# A minibinder against a peptidase M15C domain

The starting design was an 89-residue minibinder that laid its fourth and fifth helices against a peptidase M15C domain-containing protein from a Desulfobacterales bacterium. Every structure and verdict here reflects how a computational model saw the interface, and none was measured at the bench.

Target sequence: MPTLQGFQPSLTERDMIRLATCDVKLQMLIAKVAKLTPLMVIWGFRSKAEQTEIVETGVRALPWPKSKHNHMIDGEPCSQAVDLGILPLVWKNEQHWRVLASYVWQESIRAKVGLKWLGHLDDYGHFELT

Starting binder sequence: SAEEKLKEAFGFSDEDLDEIIEAVKSGLSEDELKKKFNKIEGPAEKQVAILDFLFERFGDDFEKGKLSEKSLEALSEIISILLKKIREQ

The site followed a target helix from Gln95 to Ile109 and continued through a loop onto neighbouring strands. From binder helix 4, Leu54, Phe55, Phe58 and Phe62 gathered around the target's Trp105, Asp52 formed a salt bridge with target Arg98, and Glu63 reached target Lys116 and Thr130. Binder helix 5 ran along the target helix, presenting Leu72, Leu75, Ile79, Leu83 and Ile86. Each mutant was built on the best design so far, the incumbent, and judged against it.

## Around the target's Trp105 and Gln106

The first mutant had valine in place of Ser80, on binder helix 5, and it underperformed the starting design in silico. The serine had only grazed target Gln106, whereas valine packed against it, and binder Ser76 gained contact with target Ile109. However, hydrogen bonds from binder Ser76 to target Gln106 and from binder Arg87 to target Tyr103 disappeared, as did the packing of binder Phe58 on Trp105. A greasy contact with a polar amide was probably poor compensation.

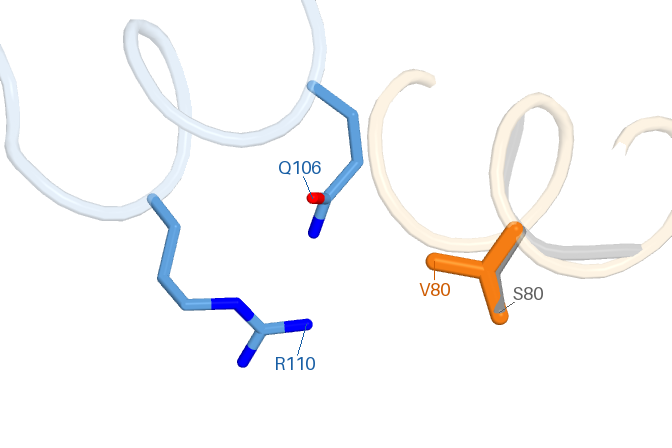
Valine in place of binder Ser80 beside target Gln106 and Arg110, with the old side chain gray, the new one orange and the target's residues blue. Here and below, any dashes link polar atoms that lie close in one sampled model; a bond that most other predictions lack is treated as absent in the text.

With tryptophan in place of Phe58, on helix 4, the next mutant ran about level in silico and was not kept. Phenylalanine had packed on target Trp105, but the larger ring hardly reached it. Binder Ile79 gained contact with target Ser102, while binder Leu75 left target Ile109 and the Arg87 hydrogen bond was lost. Extra aromatic surface apparently offered little when it did not meet the target.

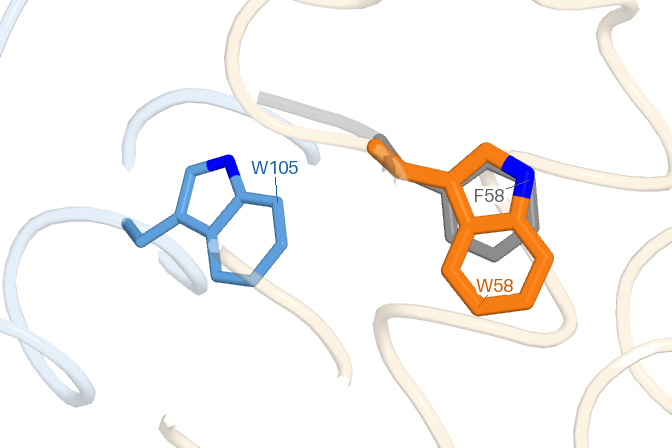
Tryptophan in place of binder Phe58, with target Trp105.

Phenylalanine in place of Leu75, on helix 5, underperformed by a wide margin. The leucine had rested against target Trp105 and Ile109, and the mutant could not be placed reliably on the target. Both side chains are hydrophobic, so the likely difficulty was shape: a broad, rigid ring may not fit where a branched aliphatic chain did.

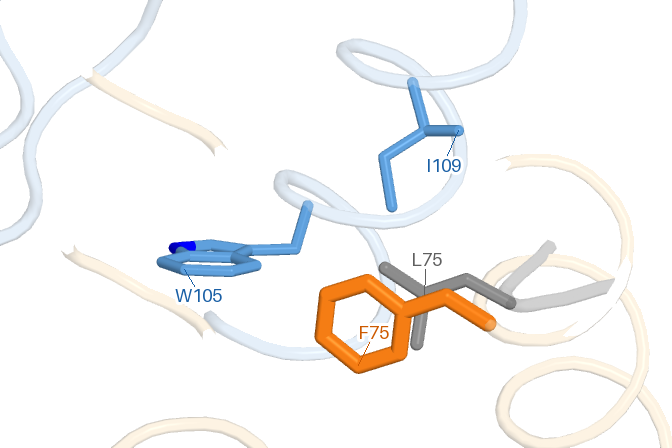
Phenylalanine in place of binder Leu75, with target Trp105 and Ile109.

## The ends of the target helix

Isoleucine in place of Glu45, on helix 4, came together with tryptophan in place of Leu83, on helix 5, and the pair heavily underperformed the incumbent. Glu45 had only brushed target Gln95, while Leu83 had packed on target Ser102 and Tyr103. No trustworthy binding arrangement emerged. A bulky indole could have crowded the target helix, but the effects of the two replacements could not be separated.

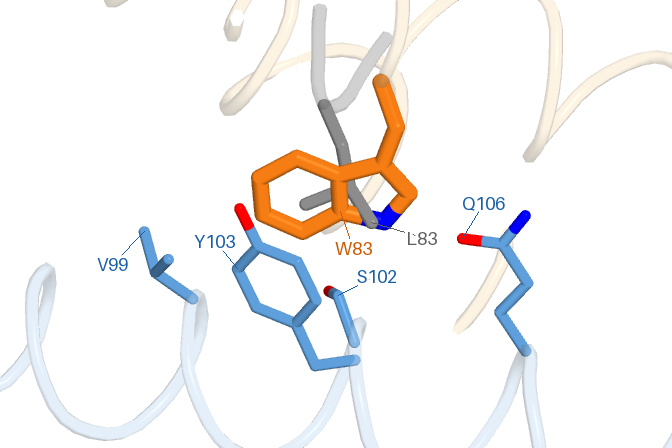
Tryptophan in place of binder Leu83, with target Val99, Ser102, Tyr103 and Gln106.

Another mutant combined glutamate in place of Ala44, on helix 4, with glutamine in place of Leu72, on helix 5. It outperformed the starting design in silico and became the incumbent. Ala44 had skimmed target Gln95, and the glutamate lightly touched both Gln95 and Val99. Leu72 had packed on target Ile109, whereas the glutamine merely grazed Ile109 and Lys112.

Elsewhere, binder Ser76 settled against Ile109, binder Ile79 reached target Ser102, and a backbone hydrogen bond to target Gln106 shifted from binder Ser76 to Ser80. Binder Val48 lost its packing on Gln95, and the Arg87 hydrogen bond went too. Polar side chains generally suit partly exposed rims, and the helices may have seated better, but neither replacement could be credited alone.

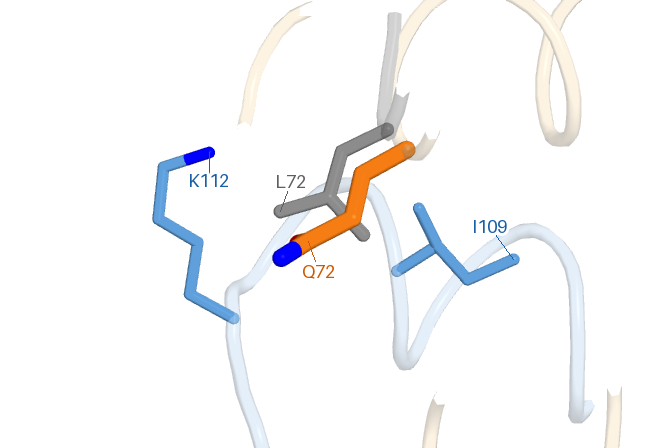
Glutamine in place of binder Leu72, with target Ile109 and Lys112.

## The target's strands and helix face

Phenylalanine in place of Glu63, on helix 4, gave a mutant that greatly underperformed the new incumbent. Glutamate had lain against target Lys116 and Thr130, while the ring packed on Trp105 and Leu115 instead. The original hydrogen bonds from binder Ser76 and Arg87 returned, but the one from Ser80 vanished, along with packing of binder Phe62 on target Ser108 and binder Ile79 on target Ser102. A flexible acid plausibly suited this polar, lysine-bearing edge better than a ring did.

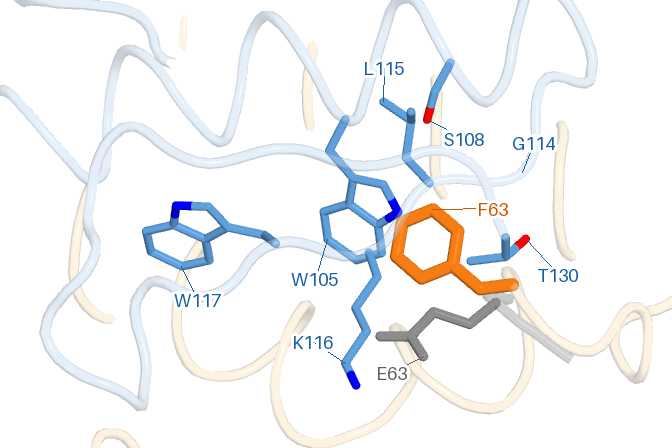
Phenylalanine in place of binder Glu63, with target Trp105, Leu115, Lys116 and Thr130 among the surrounding residues.

Tyrosine in place of Ile79, in the middle of helix 5, underperformed in silico. It touched the same target residues as isoleucine, namely Ser102, Trp105 and Gln106, and binder Ser76 regained its hydrogen bond. The losses came on helix 4, where Leu51, Asp52 and Leu54 stopped packing on target Ser102, Arg98 and Trp105, respectively. The longer side chain may have propped the neighbouring helix away from the target.

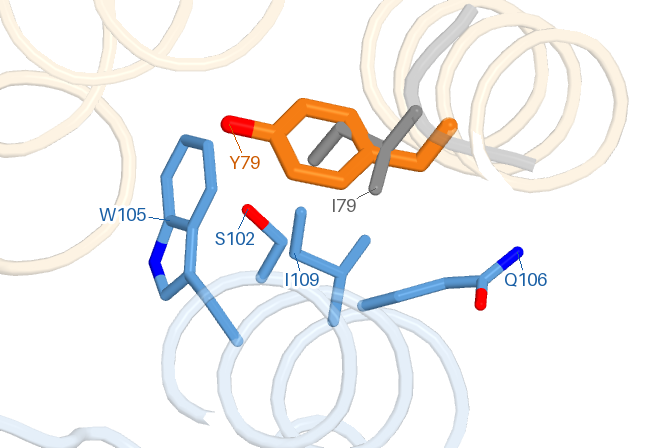
Tyrosine in place of binder Ile79, with target Ser102, Trp105, Gln106 and Ile109.

Histidine in place of Leu51 and glutamine in place of Asp52, adjacent on helix 4, together underperformed severely. Leu51 had covered target Ser102, and Asp52 had packed and paired its charge with target Arg98. The prediction gave no dependable complex. The mutant had both made a packing residue more polar and neutralized a salt-bridge partner, and either could have been responsible.

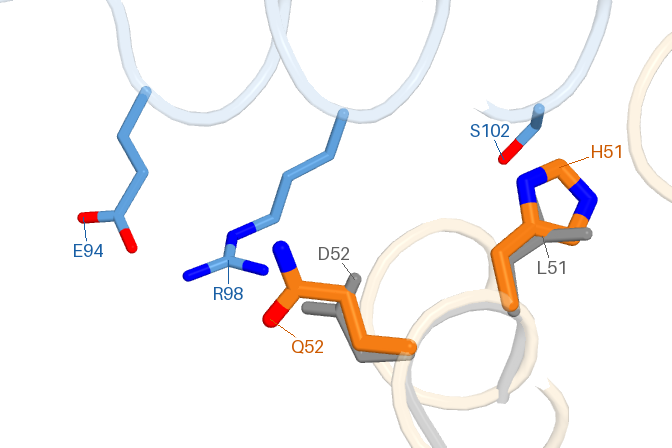
Histidine in place of binder Leu51 and glutamine in place of Asp52, overlaid on the incumbent's pose, with target Glu94, Arg98 and Ser102.

With histidine in place of Glu63, the binder underperformed the incumbent. Histidine kept the contact with target Thr130 but not with Lys116, although binder Ser76 gained a hydrogen bond to target Arg110. Both rings tried here had given up Lys116, which suggested that glutamate's reach or negative charge mattered. Histidine's polarity may explain why it cost less than phenylalanine.

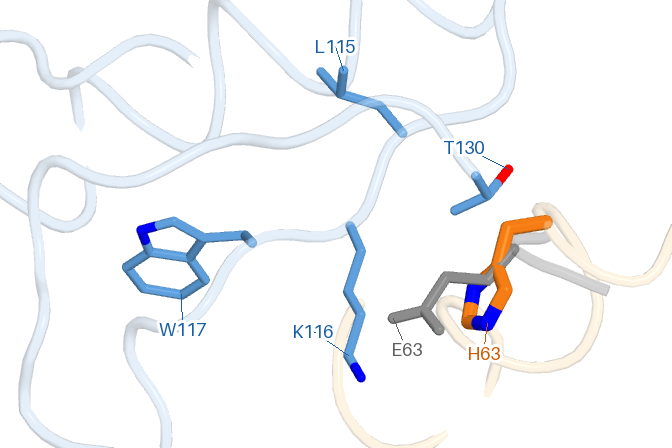
Histidine in place of binder Glu63, with target Leu115, Lys116, Trp117 and Thr130.

Threonine in place of Ile79 underperformed by a large margin in silico. Of the isoleucine's target partners, it kept Gln106 and lost Ser102 and Trp105. Binder Leu51 and Leu54 also let go of those two residues, and a new hydrogen bond from binder Glu44 to target Gln95 did not make up the difference. Threonine is branched like isoleucine but smaller and more polar. Alongside the tyrosine result, this implied a need for a medium-sized hydrophobic side chain.

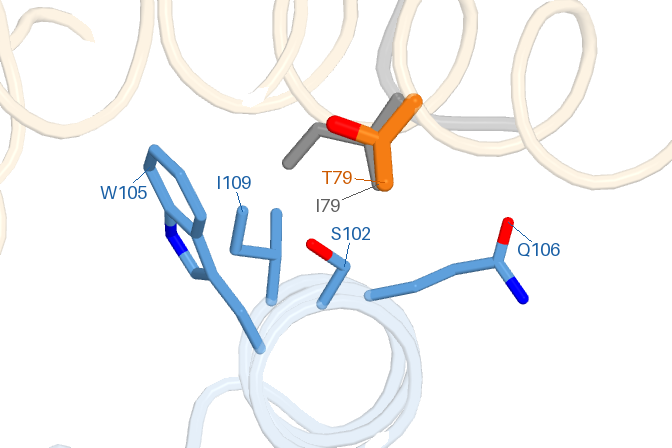
Threonine in place of binder Ile79, with target Ser102, Trp105, Gln106 and Ile109.

A mutant carrying leucine in place of Phe55, on helix 4, and aspartate in place of Glu69, on helix 5, underperformed. Leucine still packed on target Trp105 and Trp117, and aspartate preserved the glutamate's salt bridge to target Lys112. Binder Gln72 and Ser76 gained hydrogen bonds to target Lys112 and Arg110, respectively, while Ile79 lost target Ser102 and Ser80 lost its hydrogen bond. Leucine may have filled the space beside the tryptophans less well than a ring, but the contacts did not single out either replacement.

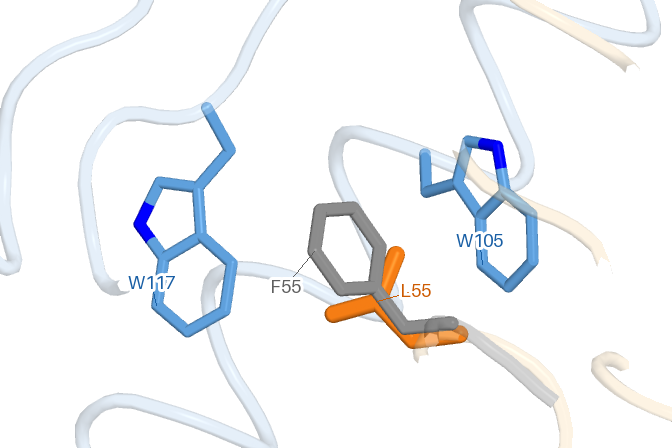
Leucine in place of binder Phe55, with target Trp105 and Trp117.

## Beside the target's Ile109

Alanine in place of Ser76, on helix 5, outperformed the incumbent in silico and was carried forward with Glu44 and Gln72. Both side chains packed on target Ile109 and nothing changed elsewhere, so the contacts alone did not explain the gain. Alanine favors helices more than serine does, and its methyl group was probably a better neighbour for isoleucine than a hydroxyl.

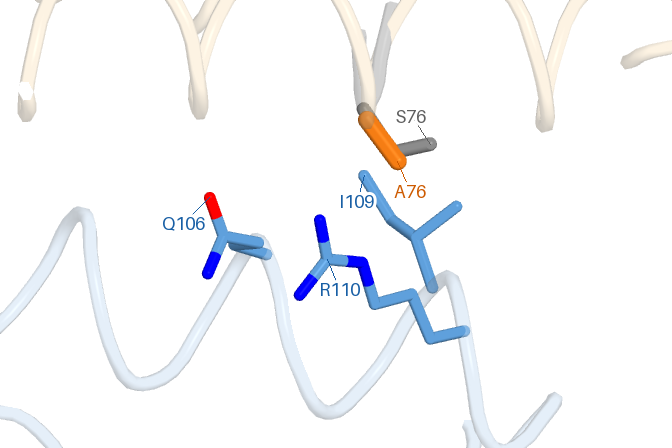
Alanine in place of binder Ser76, with target Gln106, Ile109 and Arg110.

Valine in place of Gln72, combined with aspartate in place of Ala76, drastically underperformed that design. The glutamine had lightly touched target Ile109 and Lys112, the alanine had packed on Ile109, and the mutant's position on the target was left uncertain. A charge pressed against isoleucine would be costly, and both new residues are relatively poor helix formers, so the blame could not be assigned to one.

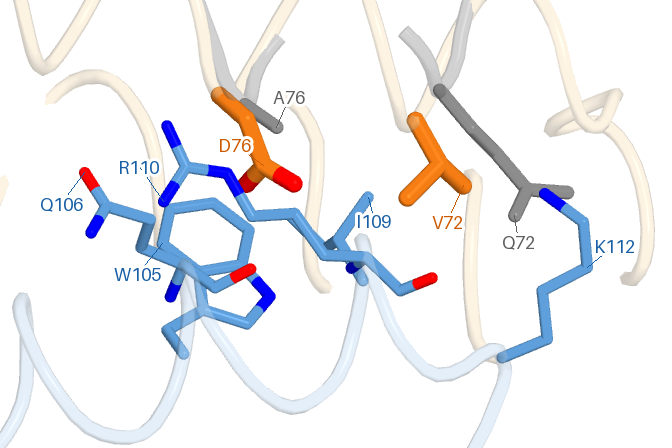
Aspartate in place of binder Ala76 and valine in place of Gln72, overlaid on the incumbent's pose, with target Trp105, Gln106, Ile109, Arg110 and Lys112.

Phenylalanine in place of Leu75 was then tried with Glu44, Gln72 and Ala76 present, and it underperformed enormously. Leucine had still been packing on target Trp105 and Ile109, and again the ring yielded no credible complex. The same result in two backgrounds strengthened the inference that this spot could not accommodate its shape.

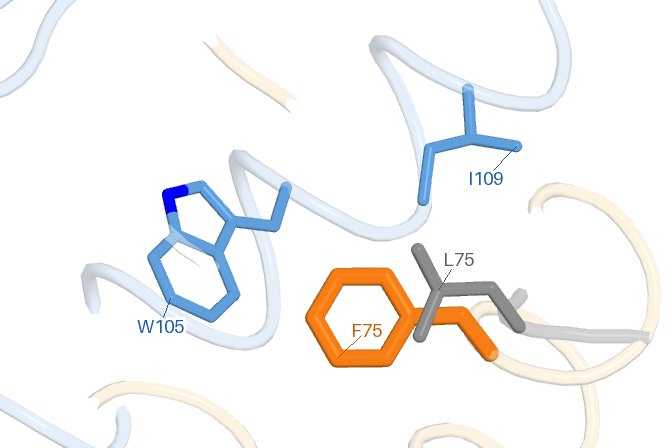
Phenylalanine in place of binder Leu75 in the Ala76 background, with target Trp105 and Ile109.

## Near the target's Trp117 and Tyr103

With tyrosine in place of Phe55, the mutant outperformed the incumbent in silico and succeeded it. The ring kept its packing on target Trp105 and Trp117 and added a hydrogen bond to the Trp117 backbone. Binder Val48, Phe58 and Phe62 also gained packing on target Gln95, Trp105 and Val113, respectively. The added hydroxyl probably anchored the ring to the strand without sacrificing aromatic contact, a combination unavailable to phenylalanine or leucine.

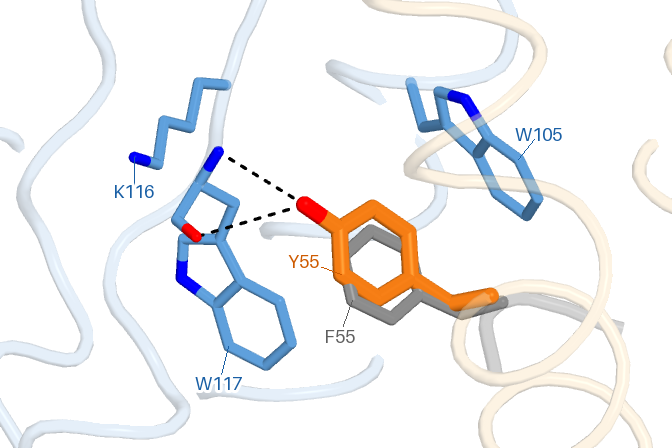
Tyrosine in place of binder Phe55, with target Trp105, Lys116 and Trp117.

Glutamate in place of Leu83 underperformed the Tyr55 design by a long way. Leucine had packed on target Ser102 and Tyr103, and with glutamate the model could not settle on a convincing arrangement. Burying a carboxylate there would likely strip away its water without supplying a countercharge. Together with the earlier tryptophan-containing mutant, this was consistent with a preference for moderate size and hydrophobic character.

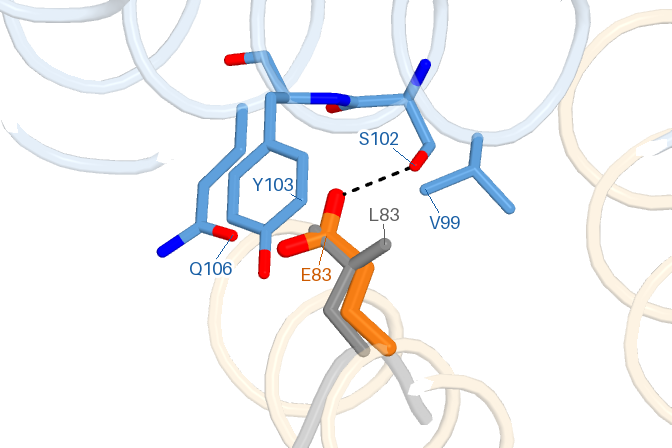
Glutamate in place of binder Leu83, with target Val99, Ser102, Tyr103 and Gln106.

## The interface as a whole

The best design carried Glu44, Tyr55, Gln72 and Ala76. It far outperformed the starting design in silico, and its interface was predicted with confidence.

Final binder sequence: SAEEKLKEAFGFSDEDLDEIIEAVKSGLSEDELKKKFNKIEGPEEKQVAILDFLYERFGDDFEKGKLSEKSQEALAEIISILLKKIREQ

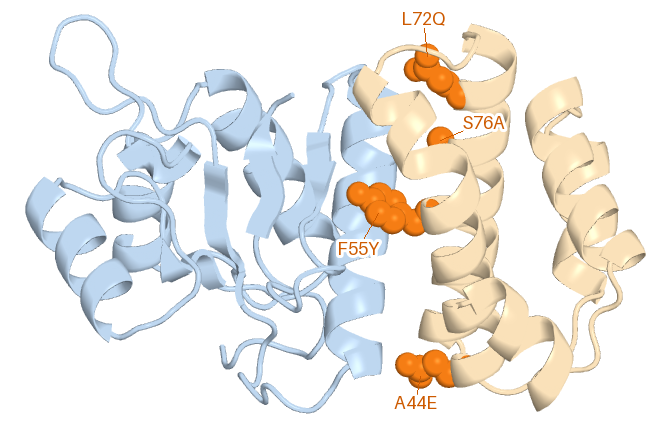
The final complex, with the target pale blue, the binder pale orange and the side chains that differ from the start as orange spheres.

The predictions favored a closely fitted hydrophobic core around the target's Trp105, Ile109 and Ser102. On the binder, that meant leucine at 75 and 83, isoleucine at 79 and a small, nonpolar alanine at 76, with Leu54, Phe58 and Phe62 also enclosing Trp105. Tyrosine was preferred at 55, where it could pack on both target tryptophans and hydrogen-bond to the Trp117 backbone. At the edges, the predictions favored glutamate at 63 beside target Lys116 and serine over valine at 80. Polar Glu44 and Gln72 were supported only as a pair, as was keeping Leu51 with the Asp52 salt bridge to target Arg98.

The replacements to avoid, by these predictions, were aromatic rings at binder positions 63, 75 and 79, a small polar residue at 79 and an acid at 83. Tryptophan at 83 and aspartate at 76 were also suspect, though each was tried only with a second replacement.